Interviewer: An arginine on a helix, with a tryptophan on a nearby strand, marks this site on the molybdopterin synthase catalytic subunit from Planctomycetota. The binder is a nanobody, numbered sequentially rather than by an antibody scheme.

The target sequence: MSAAFSPVLLHEGPLPNDGPAFATGCGAVLTFEGVVRPSEPDGEAVRPLAALRYEAYEPMTTRELDRLRAACAAEFGATLAVEHSVGVVPVGACSFRLRVATPHRAAALACCGAFVDRMKRDVPLWKVPVWA

The starting nanobody: QVQLQESGGGLVQPGSSLRLSCAASGFTGTILSMHWVRQAPGKGPEWVSSINGKDGSTIYATSVKGRFSISRDNPSKTLYLQMNSLRPEDSAVYYCAAYVEYEVGGFDYTSNYRGQGTQVTVSS

Predicted starting complex, target first:
Amino acid sequence: MSAAFSPVLLHEGPLPNDGPAFATGCGAVLTFEGVVRPSEPDGEAVRPLAALRYEAYEPMTTRELDRLRAACAAEFGATLAVEHSVGVVPVGACSFRLRVATPHRAAALACCGAFVDRMKRDVPLWKVPVWA
Amino acid sequence: QVQLQESGGGLVQPGSSLRLSCAASGFTGTILSMHWVRQAPGKGPEWVSSINGKDGSTIYATSVKGRFSISRDNPSKTLYLQMNSLRPEDSAVYYCAAYVEYEVGGFDYTSNYRGQGTQVTVSS
């Protein structure tokens, strides 16, 4: 019996440390977090960053995240919960969290890699640098 | 410096077609994906379509699916949007955008770029 969880959640500002409940009945959960780095490219050079501002295109951003989540769940036999920030996220703060539950470690790792790679390519979610 | 230059916009009647082009240059990284985004006056930006840089797969906003077609010519680094059966609600400035991955100092970075836009007006 699993408790309810939000499979895709967009949150204004930095993600909180205690995201939605993720009760899947599985004994192991793989967590991946994206943290805003101190610099970003600006043309050919890297510049110090104060924050990233994430822009979503609703309802498309949520729908595409959920479509990817469902596809990866089916492909890898996994349960996924996806959280992403919108708005301003300062350097050092968490902007993305993926949790993957499956009984098989190898499948969980493969699922995490595939989800992150596909999200970076396919989901319409912009980041705009806020320079230091 | 990365540049994206849109062209092909104009004033057309409902039911007409237009083909937008976007020339991309100055990339020192890997293009992960390219996109069309539009913005009507007084509204927020609306994502229209994307094409995957690796496998060429495409996705579309529900409002344009079946009418618009995104494509890319990899040798010329040109992105296209074929817009058929245009409606007044398609009127907007259309922007070409790209997600690019760079490796700098052993770290991977993702940046997004957007052009200056091209105006599409569908007059009813």

Designer: Every binding verdict here rests on predicted structures, so poses and outcomes alike are computed, not measured.

Interviewer: The first round is p.Leu32Asp in CDR1, where the leucine rests against the target's Lys120 and Arg121. Where does it land relative to the start?

Designer: Below it, in the prediction, and without a reliable pose. Despite those positive neighbours, the position may need nonpolar contact with their long carbon stems.

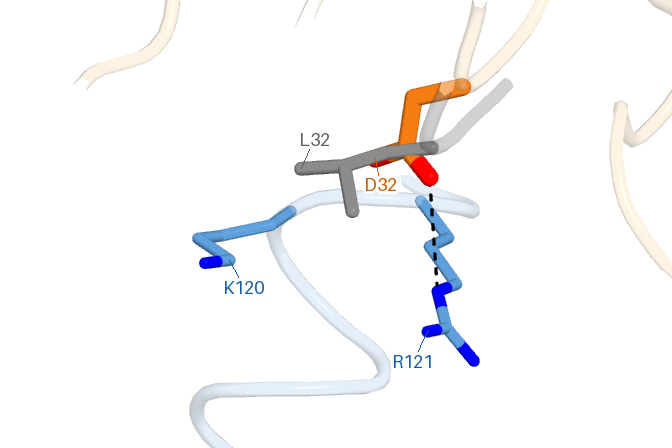
The p.Leu32Asp swap, old side chain gray and new orange, with target Lys120 and Arg121 in blue. The close-ups each come from a single predicted structure, whose polar contacts are dashed; the text counts only contacts that most of the models share.

Interviewer: In CDR3, p.Tyr102Phe removes the hydroxyl from a ring lying against target Pro41. Would one anticipate weaker binding?

Designer: No, comparable binding is expected. Phenylalanine keeps no steady contact, suggesting that this one matters little. The start remains the current lead.

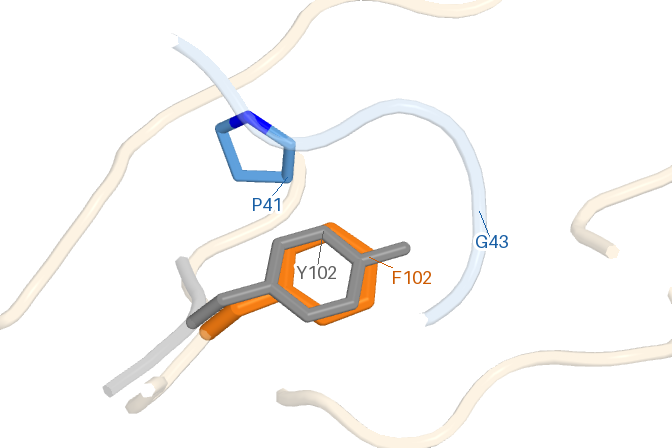
The p.Tyr102Phe swap with target Pro41 and Gly43.

Interviewer: The backbone of CDR3's Asp108 hydrogen-bonds to target Arg37. Which binds more strongly, p.Asp108Tyr or the current lead?

Designer: The lead, by a wide predicted margin. The variant has no trustworthy pose; perhaps the loop cannot accommodate a bulky ring.

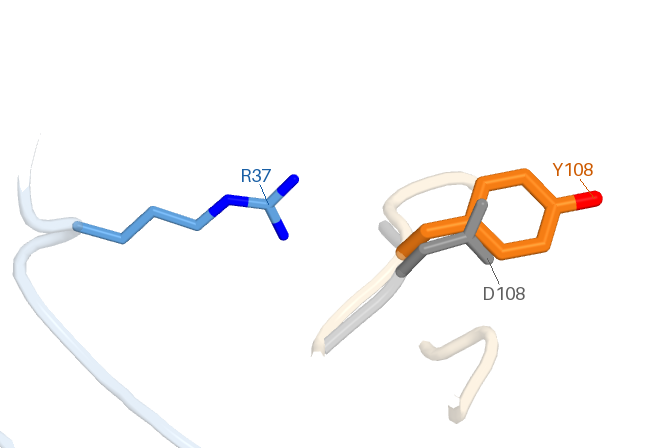
The p.Asp108Tyr swap with target Arg37.

Interviewer: Would p.Asp108Gly, at that same Arg37 contact, change binding?

Designer: Yes, it is predicted to be far weaker, again without a dependable pose. Glycine may loosen the loop, so even a backbone bond could depend on the side chain.

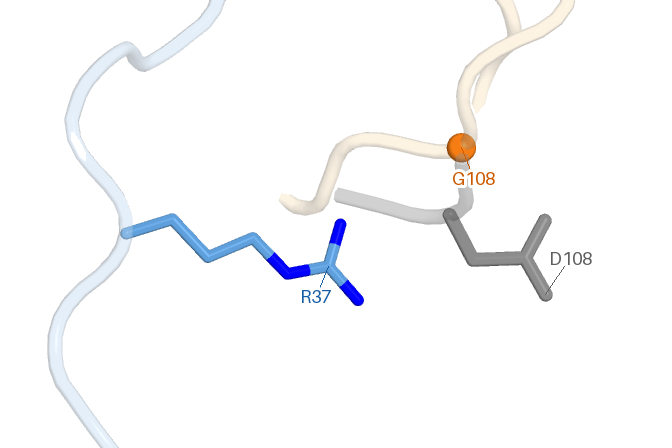
The p.Asp108Gly variant laid onto the earlier pose, with target Arg37.

Interviewer: In CDR2, Lys54 only grazes target Arg121. Is binding worse or better with p.Lys54Trp?

Designer: Neither, as modelled, so it is not kept. Tryptophan lies against Arg121, and binder Trp47 and Ile59 gain contacts, while binder Val37 leaves target Tyr57. Extra contact need not bring a gain.

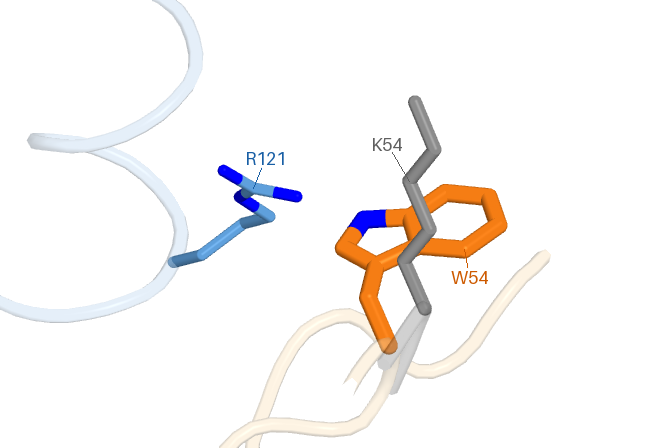
The p.Lys54Trp swap with target Arg121.

Interviewer: And p.Lys54Asp, reversing the charge beside Arg121: where does that land?

Designer: Above the current lead in predicted binding, so it takes over. Aspartate also only brushes Arg121, but probably replaces repulsion with attraction, which neutral tryptophan cannot match.

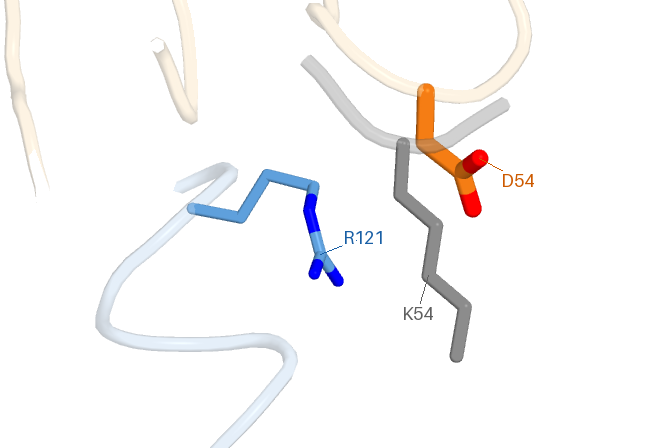
The p.Lys54Asp swap with target Arg121.

Interviewer: CDR2's Ile59 leans on target Glu64. Would one expect p.Ile59Asn to bind less well?

Designer: Yes, weaker binding is expected. Asparagine scarcely reaches Glu64, and binder Thr62 loses its hydrogen bond to target Arg63, although binder Tyr99 gains one to the target backbone. Lost nonpolar packing is the likely cost.

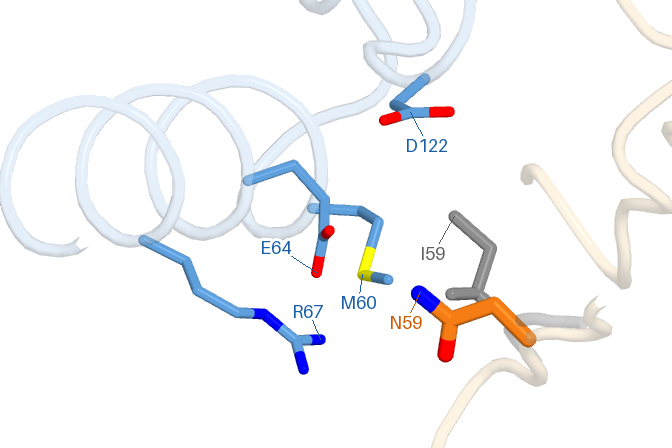
The p.Ile59Asn swap with target Met60, Glu64, Arg67 and Asp122.

Interviewer: Asn52 in CDR2 touches target Arg121 and hydrogen-bonds to Asp122. How does p.Asn52Ser rank against the current lead?

Designer: The variant is computed to be stronger, and is carried forward. Serine hydrogen-bonds to both residues, and binder Tyr99 gains a bond to target Val123's backbone. The shorter side chain may fit more closely.

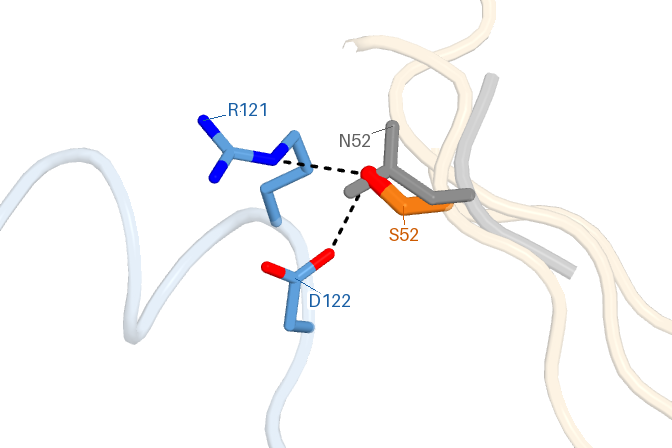
The p.Asn52Ser swap with target Arg121 and Asp122.

Interviewer: Would p.Tyr113Ile make a difference? That CDR3 tyrosine just skims target Trp126.

Designer: Yes, modelled binding weakens. Isoleucine holds no lasting contact, and binder Ser52 loses its bond to target Arg121. The tyrosine may support the pose indirectly.

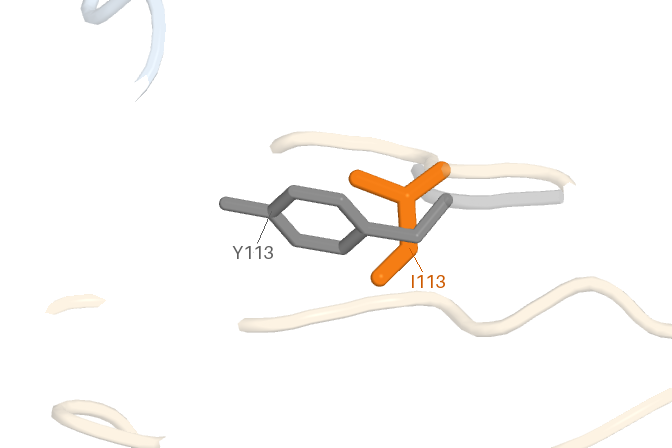
The p.Tyr113Ile swap, with no target residue near enough to draw.

Interviewer: CDR3's Tyr99 lies against target Trp126 and bonds to the backbone of Val123 and Leu125. Worse or better with p.Tyr99Thr?

Designer: Better, by prediction, making it the current lead. Threonine gives up those bonds and only grazes target Lys120 and Trp126, while binder Ser33 settles against Arg121. The contacts don't readily explain the gain, though less bulk might ease seating.

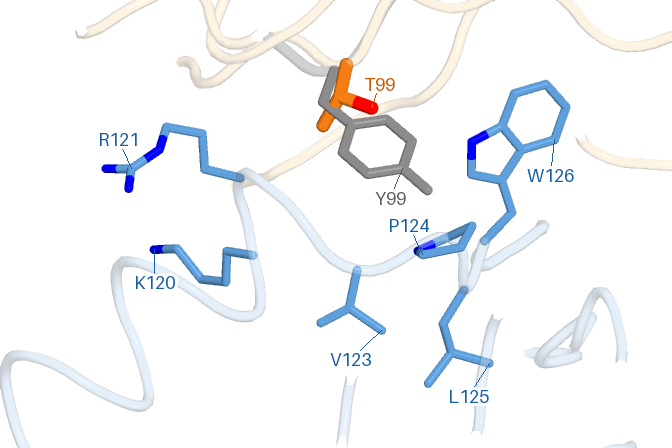
The p.Tyr99Thr swap with target Lys120, Arg121 and Val123 through Trp126.

Interviewer: Tyr109 in CDR3 covers target Arg37, Glu40 and Pro41 and hydrogen-bonds to Ser39. Where does p.Tyr109Leu land?

Designer: Below the lead, as computed. Leucine retains only Arg37 and Pro41, and binder Val104 and Asp108 lose their contacts too. The tyrosine seems to organise this stretch of loop.

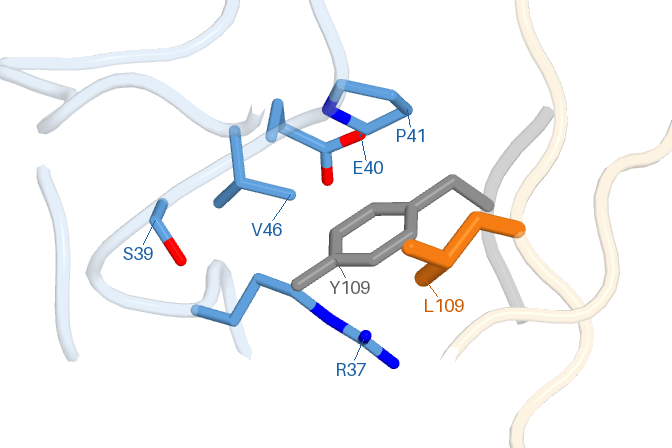
The p.Tyr109Leu swap with target Arg37, Ser39, Glu40, Pro41 and Val46.

Interviewer: Nearby, binder Phe107 hardly meets target Arg37. Would one anticipate weaker binding from p.Phe107Asp?

Designer: No, similar binding is predicted, and the lead stands. Aspartate's contact is just as marginal, perhaps too marginal for its charge to help.

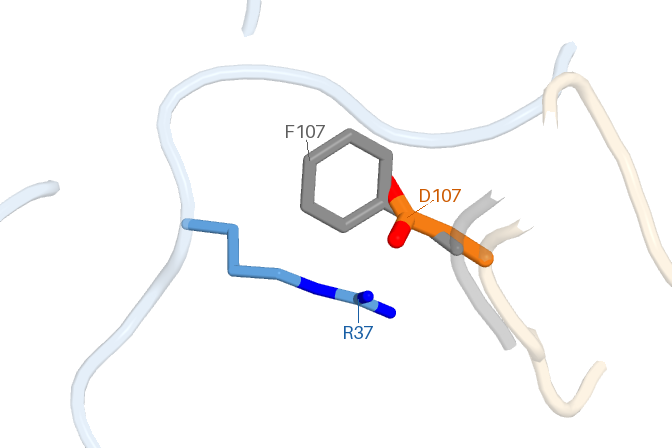
The p.Phe107Asp swap with target Arg37.

Interviewer: Binder Ile59 now sits against target Met60, Glu64 and Pro124. In this setting, which is stronger, p.Ile59Asn or the current lead?

Designer: The lead again, the prediction says. Asparagine hydrogen-bonds to Glu64, and target Trp126 trades binder Trp47 for Val37. A polar bond apparently cannot replace isoleucine's hydrophobic fit.

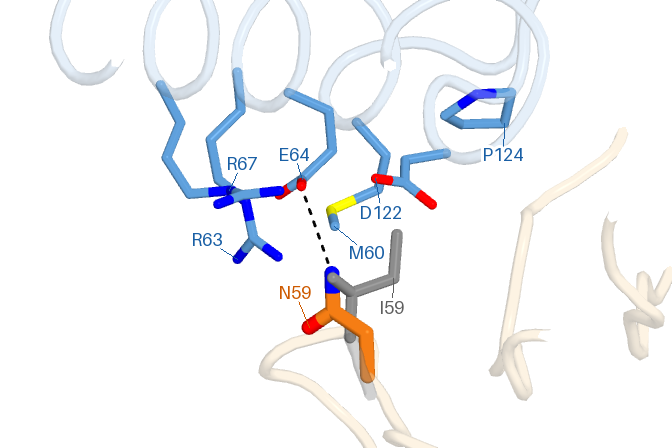
The p.Ile59Asn swap with target residues including Met60, Glu64 and Pro124.

Interviewer: Would p.Asp108Thr, where the binder's backbone holds target Arg37, alter binding?

Designer: Essentially not, as modelled, so aspartate stays. The bond survives. Given tyrosine and glycine, the position seems to need a compact side chain more than a charge.

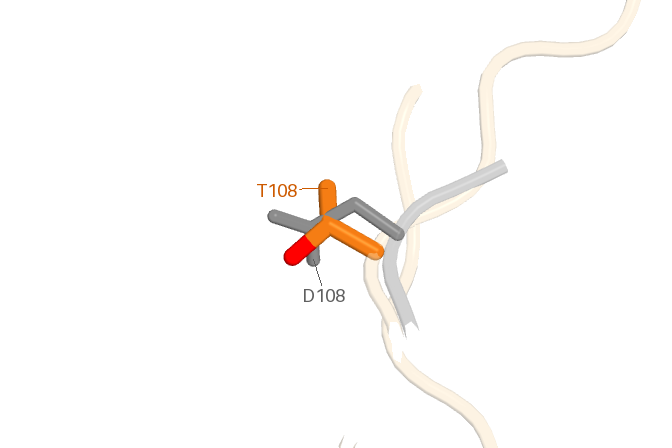
The p.Asp108Thr swap, with no target residue near enough to draw.

Interviewer: Binder Leu32 now rests on target Arg121 alone. Is binding worse or better with p.Leu32Phe?

Designer: Far worse, in the prediction. The ring still meets Arg121, but binder Ser33 loses its packing there, Ser52 its hydrogen bond, and Trp47 its contact with target Trp126. Size probably matters alongside nonpolar character.

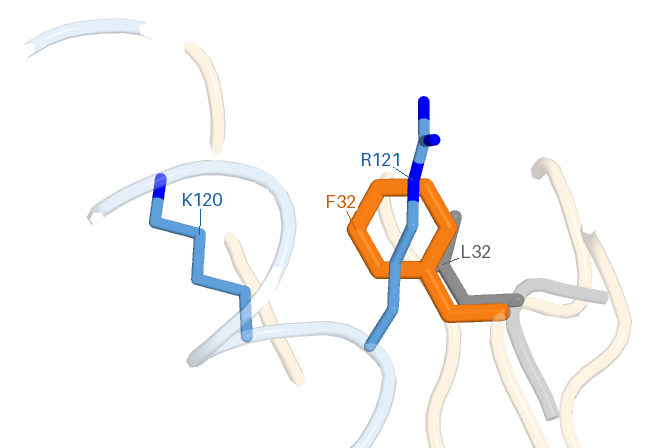
The p.Leu32Phe swap with target Lys120 and Arg121.

Interviewer: CDR1's Ser33 nestles against target Arg121 and bonds to its backbone. Where does p.Ser33Trp land?

Designer: Far below the current lead in predicted binding. No convincing pose emerges; there is presumably no room for tryptophan so close to the target's backbone.

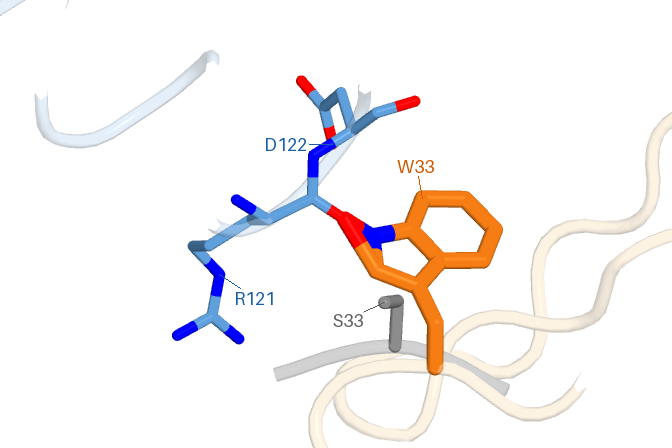
The p.Ser33Trp swap with target Arg121 and Asp122.

Interviewer: Binder Ser52 hydrogen-bonds to target Arg121. Would one expect p.Ser52His to bind less well?

Designer: Yes, weaker binding is expected. Histidine touches Arg121 and Asp122 and bonds to the latter, but binder Asp54 loses its packing against Arg121. Like asparagine, it may be larger than this spot prefers.

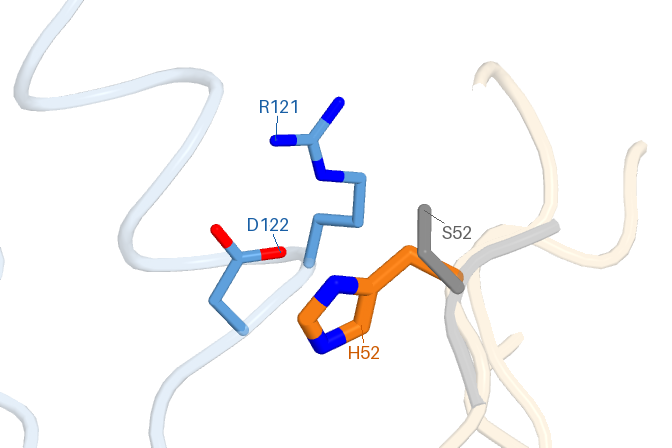
The p.Ser52His swap with target Arg121 and Asp122.

Interviewer: Which design comes out best overall?

Designer: The one carrying p.Asn52Ser, p.Lys54Asp and p.Tyr99Thr: QVQLQESGGGLVQPGSSLRLSCAASGFTGTILSMHWVRQAPGKGPEWVSSISGDDGSTIYATSVKGRFSISRDNPSKTLYLQMNSLRPEDSAVYYCAATVEYEVGGFDYTSNYRGQGTQVTVSS

It is predicted to bind far better than the start, with moderate confidence in the modelled interface.

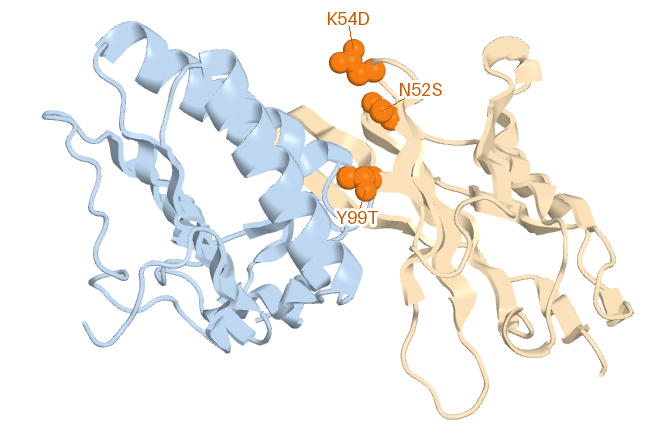
The final complex, target pale blue and binder pale orange, with side chains that differ from the start as orange spheres.

Interviewer: So what does this target want from a binder?

Designer: The predictions favor a close fit around target Arg121: a medium-sized aliphatic residue at binder position 32, small hydrogen-bonding serines at 33 and 52, and an aspartate at 54, which forms a salt bridge with that arginine in the final model. They also favor hydrophobic isoleucine at 59, against target Met60, Glu64 and Pro124. In CDR3, they prefer threonine to tyrosine at 99, aspartate or threonine at 108, and tyrosines at 109 and 113.

Other contacts go untested by any swap. Binder Trp47 lies against target Tyr57, Met60, Pro124 and Trp126, and binder Glu101 pairs with target Lys120. Binder positions 102 and 107 each tolerate the one replacement tried.

What the predictions disfavor is a ring at 32, 33, 52 or 108, aspartate at 32, glycine at 108, and trading the nonpolar packing at 59 for a hydrogen bond.